# Designing a minibinder against a Streptomyces scabiei hydrolase

A tryptophan, with its broad indole ring, marks this site on an alpha/beta hydrolase from Streptomyces scabiei. It sits in a strand, with helices nearby. Our binder has 66 residues. All structures and effects on binding here are computed from models, not measured.

Target sequence: MITPALLAALREAVQPDPLGQPLPAAQTLYPGVRSYCDIEFAAEEGYRPLLLDVHRPAPPGRAGLLVFVHGGGWMRGSRRRHSLPVAEITASGFAVACLDYRLSGEAVFPAQLADVHAGLRWLAARGEDPELDLDMAGVVLWGESAGAHLAALAGL

Starting binder: MEELLPLLMSIAEFLSDDYTIDVERRDDGRIIIRVRRKDDDESDEREIHIYEDEDGILQVIVFMRL

At the start, the binder's fourth strand pairs backbone to backbone with the target from V139 to S145, running past that tryptophan, W142. The binder's first helix lies against target H149, A152 and L156. Each variant makes changes to the parent sequence, the best design so far, and is compared with it.

1. Problem: What does Q59->N + V60->A do in the binder's fourth strand?

Solution: The modelled interaction gets weaker. Binder Q59 hydrogen bonds to target W142 and E144, while the shorter asparagine reaches only W142. Alanine at 60 keeps the backbone bond to target G143 and the contact with A148, but gives up A151 and A152. Either loss could be responsible.

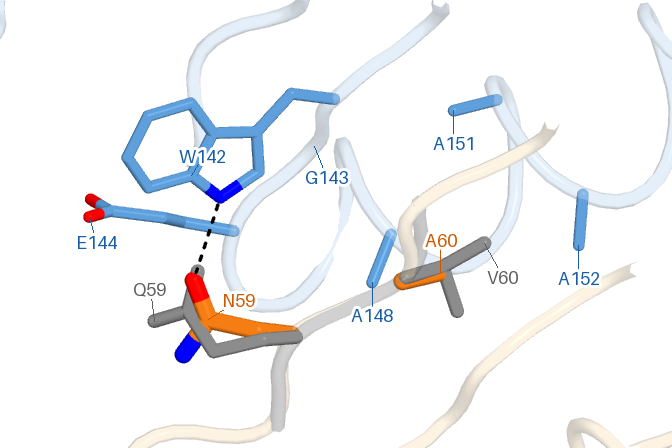
Q59->N and V60->A near target W142, E144 and A148, with old side chains gray, new ones orange and target residues blue. The close-ups each come from a single predicted structure, whose polar contacts are dashed; the description keeps to bonds found in a majority of the models.

2. Problem: How does L15->M + Q59->N fare, with changes in both the first helix and the fourth strand?

Solution: Predicted affinity falls. Methionine rests against target L156 just as leucine does. The clearer difference is at binder position 59, where asparagine, one carbon shorter than glutamine, again loses target E144.

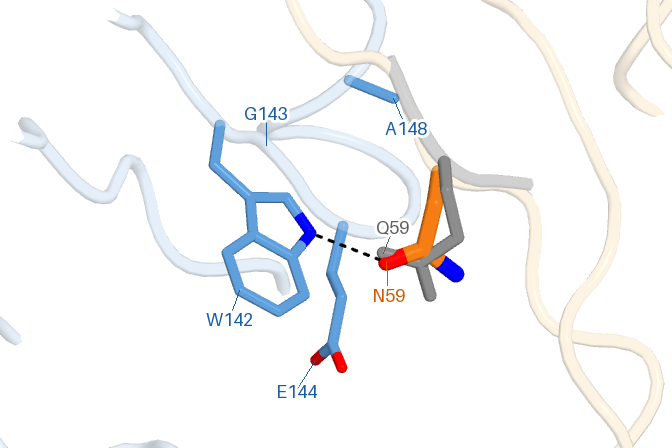
Q59->N beside target W142 and E144.

3. Problem: What happens with L7->I + S10->G + R46->F + L66->V?

Solution: The variant is predicted to bind far more weakly, and no reliable pose emerges. In the parent, binder L7 meets target H149, R46 hydrogen bonds to the backbone of G155, and L66 sits against L120 and V139. Glycine may also loosen the helix, but no single change can be blamed.

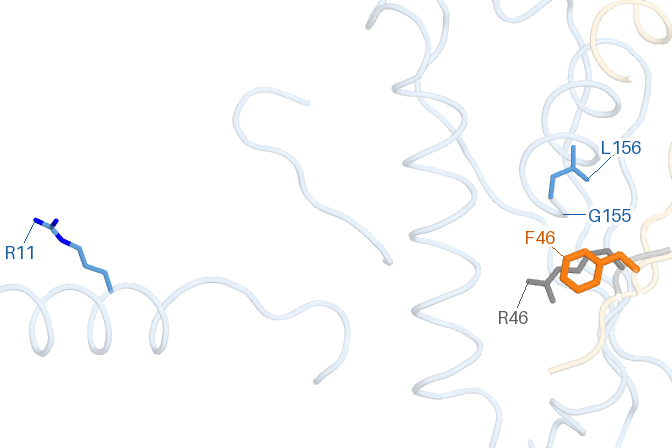
R46->F near target R11, G155 and L156.

4. Problem: What comes of L7->I + A12->L + D27->P + V60->A?

Solution: Predicted affinity rises, and this becomes the parent sequence. Binder I7 lets go of target H149, while binder L4 settles against H149 and A152, and binder L8 against A152. The new L12 grazes target L156, A60 again keeps its backbone bond, and P27 lies in a loop with no lasting target contact. The helix seems to sit differently, though the credit belongs to the whole set.

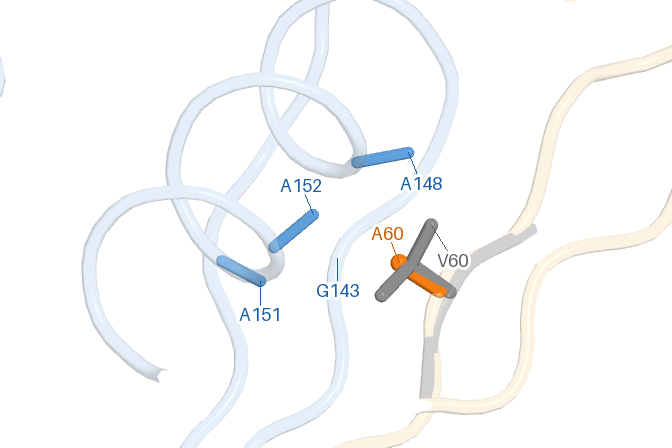
V60->A beside target G143, A148, A151 and A152.

5. Problem: What is the effect of Q59->N + F63->R, both in the pairing strand?

Solution: The modelled interaction weakens. Binder N59 still touches target E144 but no longer hydrogen bonds to it. Binder F63 covers target V140, whereas arginine only skims that stretch, and its charged tip is probably a poor match for valine.

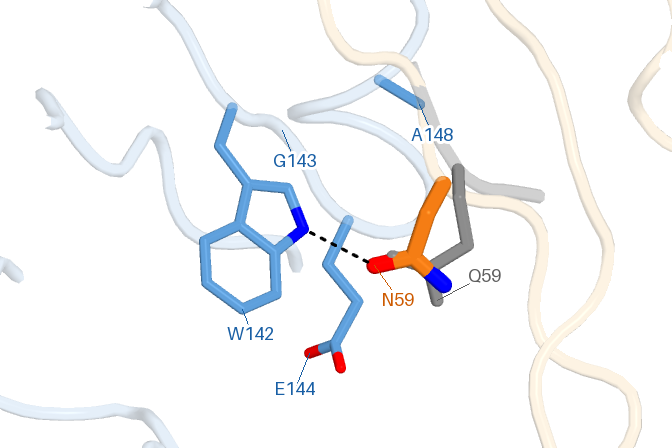
Q59->N near target W142, G143 and E144.

6. Problem: How does the binder respond to L15->M + V62->L?

Solution: It is predicted to bind more weakly. Binder residue 15 moves from target P4 to L156. Leucine at 62 keeps valine's contacts with target L141 and A151 and adds G155, yet binder L4 and L8 lose their hold on the target helix. The extra bulk may displace them.

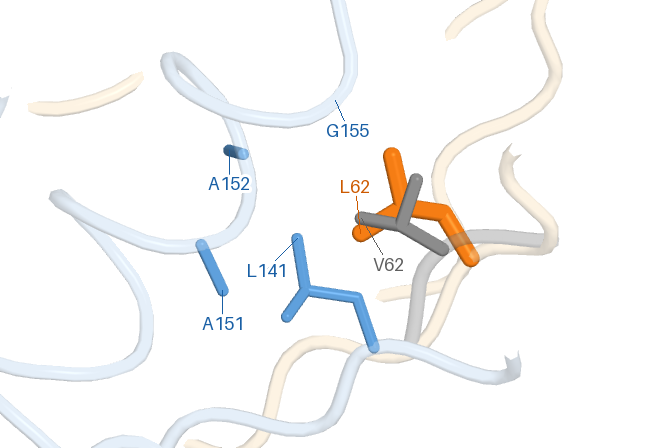
V62->L among target L141, A151 and G155.

7. Problem: What about L58->F + L66->I, near opposite ends of the pairing strand?

Solution: Predicted affinity falls sharply. Binder F58 retains the backbone bond to target S145 but loses leucine's contact with A148, so the rigid ring may fit poorly. Binder I66 keeps target L120 and V139 while trading M136 for A124. The binder helix also loses contact with target I2 and P4.

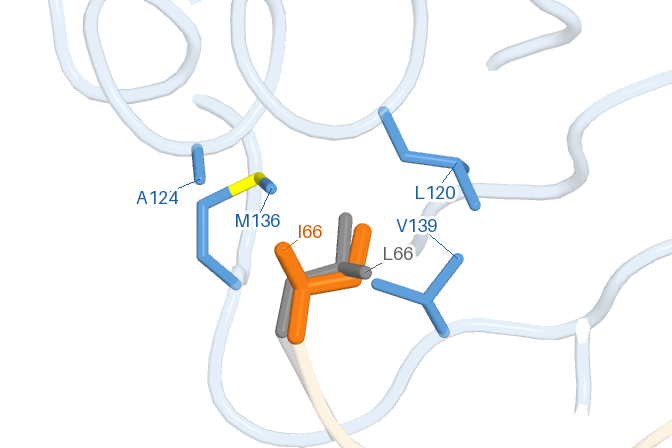
L66->I among target L120, A124, M136 and V139.

8. Problem: Where does F14->E + Q59->N leave the design?

Solution: Predicted affinity is about unchanged, and the parent sequence stays. Binder F14 rests on target P4, while glutamate only brushes target L7. Binder N59 loses target E144. Since the earlier variants with N59 lose ground, glutamate may be offsetting a cost, though these contacts do not show how.

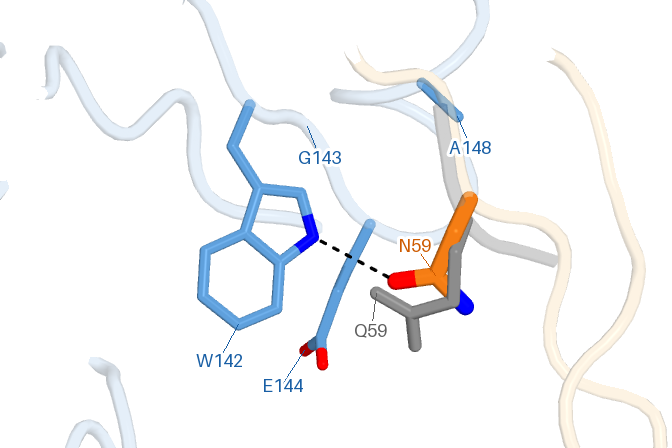
Q59->N alongside target W142 and E144.

9. Problem: What follows from I11->A + R65->S, in the first helix and the tail?

Solution: The modelled interaction holds roughly steady, so neither change is kept. Binder I11 nestles among target I2, L7 and L156, a patch alanine hardly reaches. Serine at 65 preserves arginine's hydrogen bond to the backbone of target A137. Binder L66 gains a backbone bond to target M136, which might compensate for the lost packing.

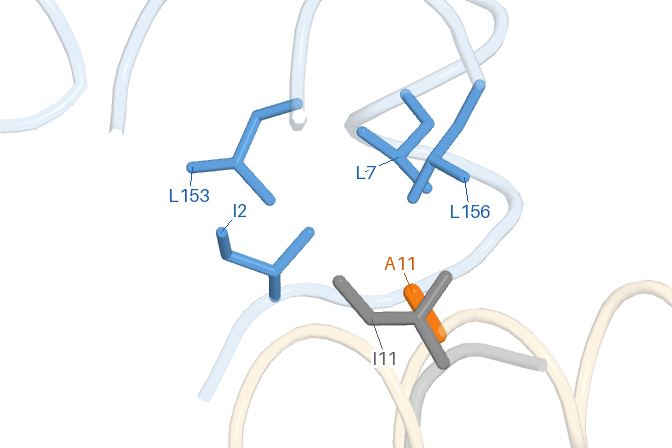
I11->A near target I2, L7 and L156.

10. Problem: How does L12->A + F63->Y compare with the parent?

Solution: Predicted affinity drops. Tyrosine covers target V140 much as phenylalanine does. Binder A12 loses leucine's light touch on target L156, and binder L4 and L8 come away from target A152. L12 may help position the helix, but the added hydroxyl at 63 cannot be ruled out as a cause.

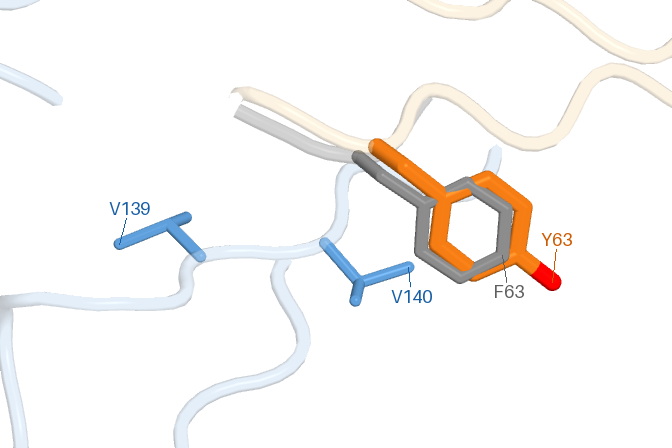
F63->Y beside target V139 and V140.

11. Problem: What does F14->L + A60->M + V62->Y + L66->V produce?

Solution: The modelled interaction gets much weaker, with no trustworthy placement of the binder. In the parent, binder A60 faces target A148 and V62 faces L141 and A151. Methionine and tyrosine plausibly overfill that space. The smaller residues at 14 and 66 could also cost packing on target P4 and L120.

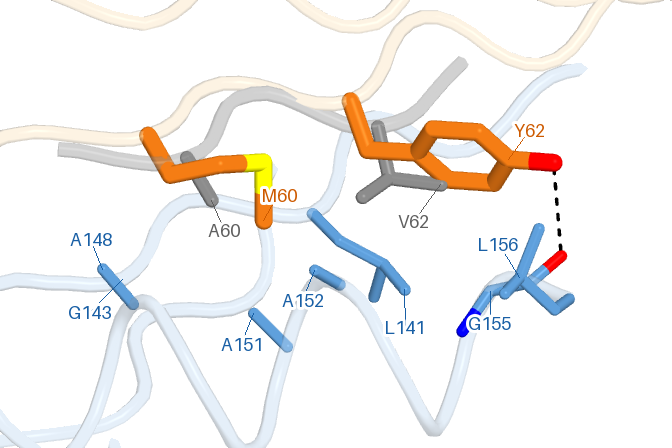
A60->M and V62->Y near target L141, A148 and A151, among other residues.

12. Problem: What happens when L15->M + R46->T alters the first helix and third strand?

Solution: The variant is predicted to bind more tightly and becomes the parent sequence. Binder R46 hydrogen bonds to the backbone of target G155, but brings its positive charge close to target R11. Threonine lies against G155 with no such repulsion, while binder M15 shifts from target P4 to L156. Charge relief is a plausible explanation, although neither change is tested alone.

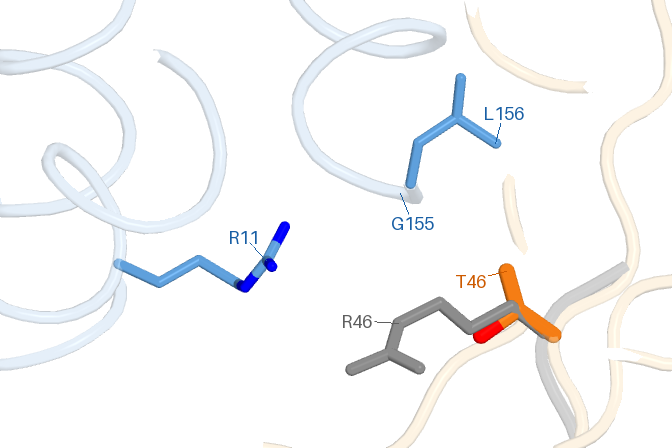
R46->T near target R11, G155 and L156.

13. Problem: How does L4->F + L7-position change I7->A + I57->V + Q59->K perform?

Solution: Predicted affinity falls steeply. Binder K59 forms a salt bridge with target E144 but gives up glutamine's hydrogen bond to W142, and binder V57 slips off E144. In the helix, F4 spreads over target H149, A152 and L153, while A7 loses touch and L8 leaves A152. An attractive charge pair does not rescue this combination.

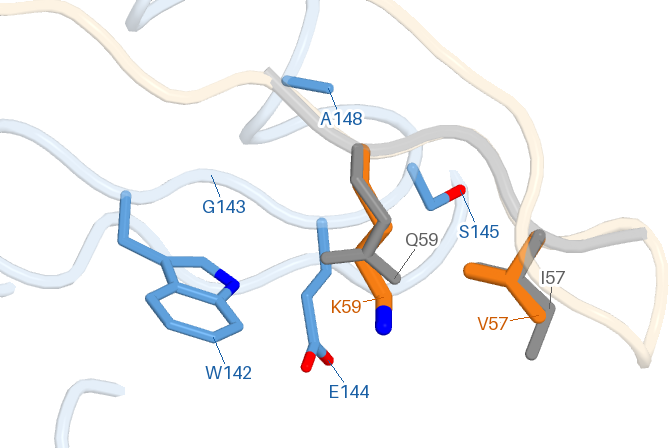
Q59->K and I57->V near target W142, E144 and S145.

14. Problem: What is the result of L8->T + I57->S + F63->L + M64->F?

Solution: The variant is predicted to bind much more weakly, and its pose moves. The small, polar T8 and S57 lose the binder's packing on target A152 and E144, respectively. Binder L63 still meets target V140. Binder F64 reaches target I2 but loses both L141 and the backbone bond to V139, suggesting that the strand pairing frays.

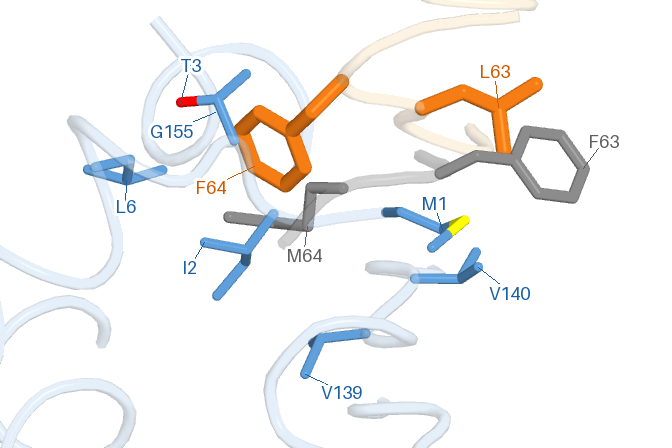
M64->F and F63->L near target I2, V139, V140 and G155.

15. Problem: What does L4->M + A60->K do to the complex?

Solution: Predicted affinity plunges, and the binder's position becomes uncertain. In the parent, binder L4 leans on target H149 and A60 tucks against A148. Lysine would put a long, charged chain into that nonpolar space, making it the likelier culprit.

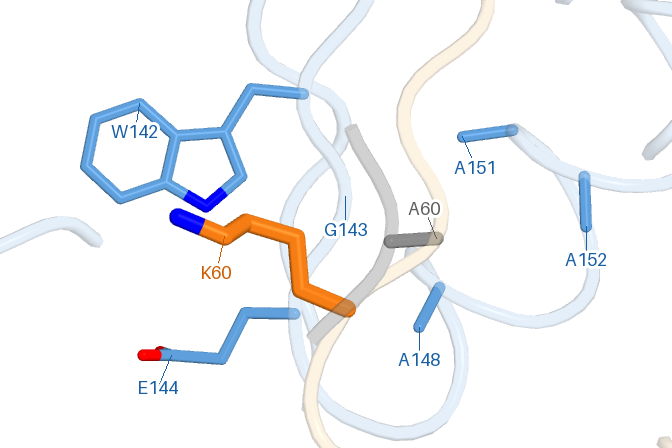
A60->K, overlaid on the parent's pose, near target G143, A148, A151 and A152.

16. Problem: How does the first helix take E3->D + L8->F?

Solution: The modelled interaction gets weaker. Binder residue 3 only grazes target H149 in either form. Binder F8 extends leucine's contact with target A152 to L153 and L156. The contacts do not explain the decline, and a wider footprint is no guarantee of a better fit.

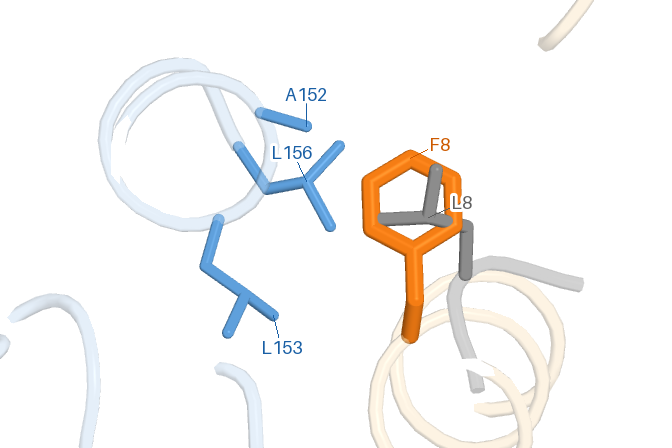
L8->F against target A152, L153 and L156.

17. Problem: What about L8->A + L12->W, one helical turn apart?

Solution: Predicted affinity falls a long way. Binder A8 no longer reaches target A152, and W12, despite its size, keeps no lasting contact where leucine brushes target L156. Together with the threonine and phenylalanine variants, this suggests that position 8 suits a medium-sized hydrophobic side chain.

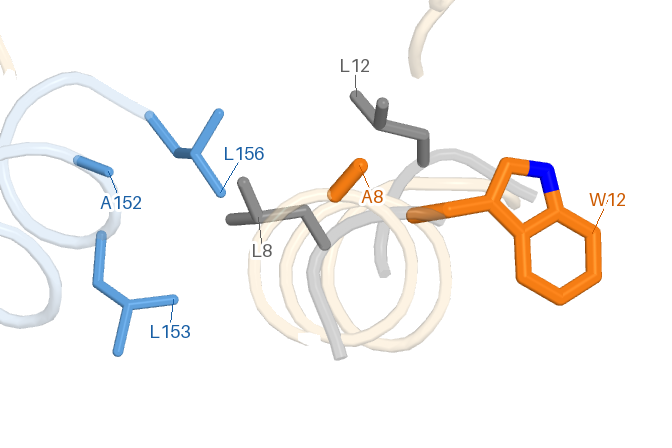
L8->A and L12->W near target A152, L153 and L156.

18. Problem: What does F14->E + I50->L bring to the first helix and third strand?

Solution: The modelled interaction gets stronger, and both changes are kept. Binder E14 rests on target P4 as phenylalanine does, and residue 50 still only brushes target A152. Binder L12 takes over from M15 against target L156. These small shifts do not clearly explain the gain.

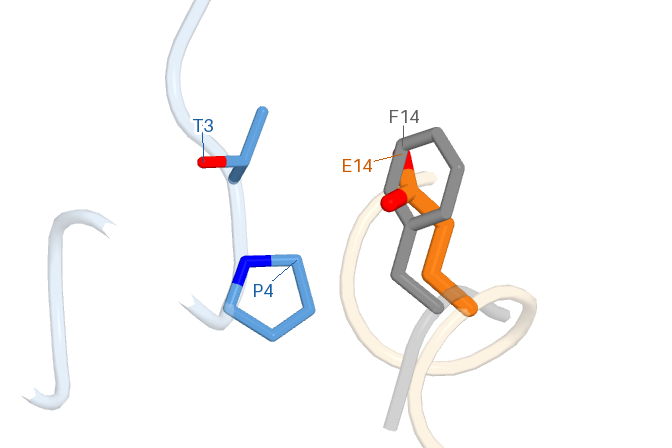
F14->E beside target T3 and P4.

This variant is the best overall, with a confidently modelled interface and a predicted affinity far above the starting binder's. It carries L7->I + A12->L + F14->E + L15->M + D27->P + R46->T + I50->L + V60->A.

Final binder: MEELLPILMSILEEMSDDYTIDVERRPDGRIIIRVRRKDDDESDETEIHLYEDEDGILQAIVFMRL

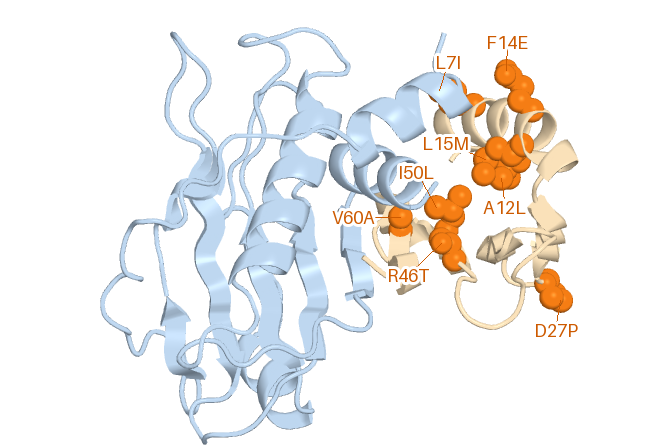
The final complex, with the target pale blue, the binder pale orange and side chains that differ from the start as orange spheres.

So what does this target want? The predictions favor a binder strand whose positions 58, 60, 62 and 64 pair with the target backbone from S145 to V139. On the face toward the target helix, they favor leucine at 58, a small residue at 60, valine at 62 and methionine at 64. Binder Q59 has the reach to hydrogen bond to both target W142 and E144, while F63 covers V140 and L66 meets L120.

In the binder helix, the predictions favor leucines at 4, 8 and 12, against target H149, A152 and L156, while positions 11 and 14 look more forgiving. A small, neutral residue at binder position 46 appears to suit the spot near target R11. Avoid bulk or charge at 60, large side chains at 62, and shrinking L8. These preferences are inferred from changes made in combination.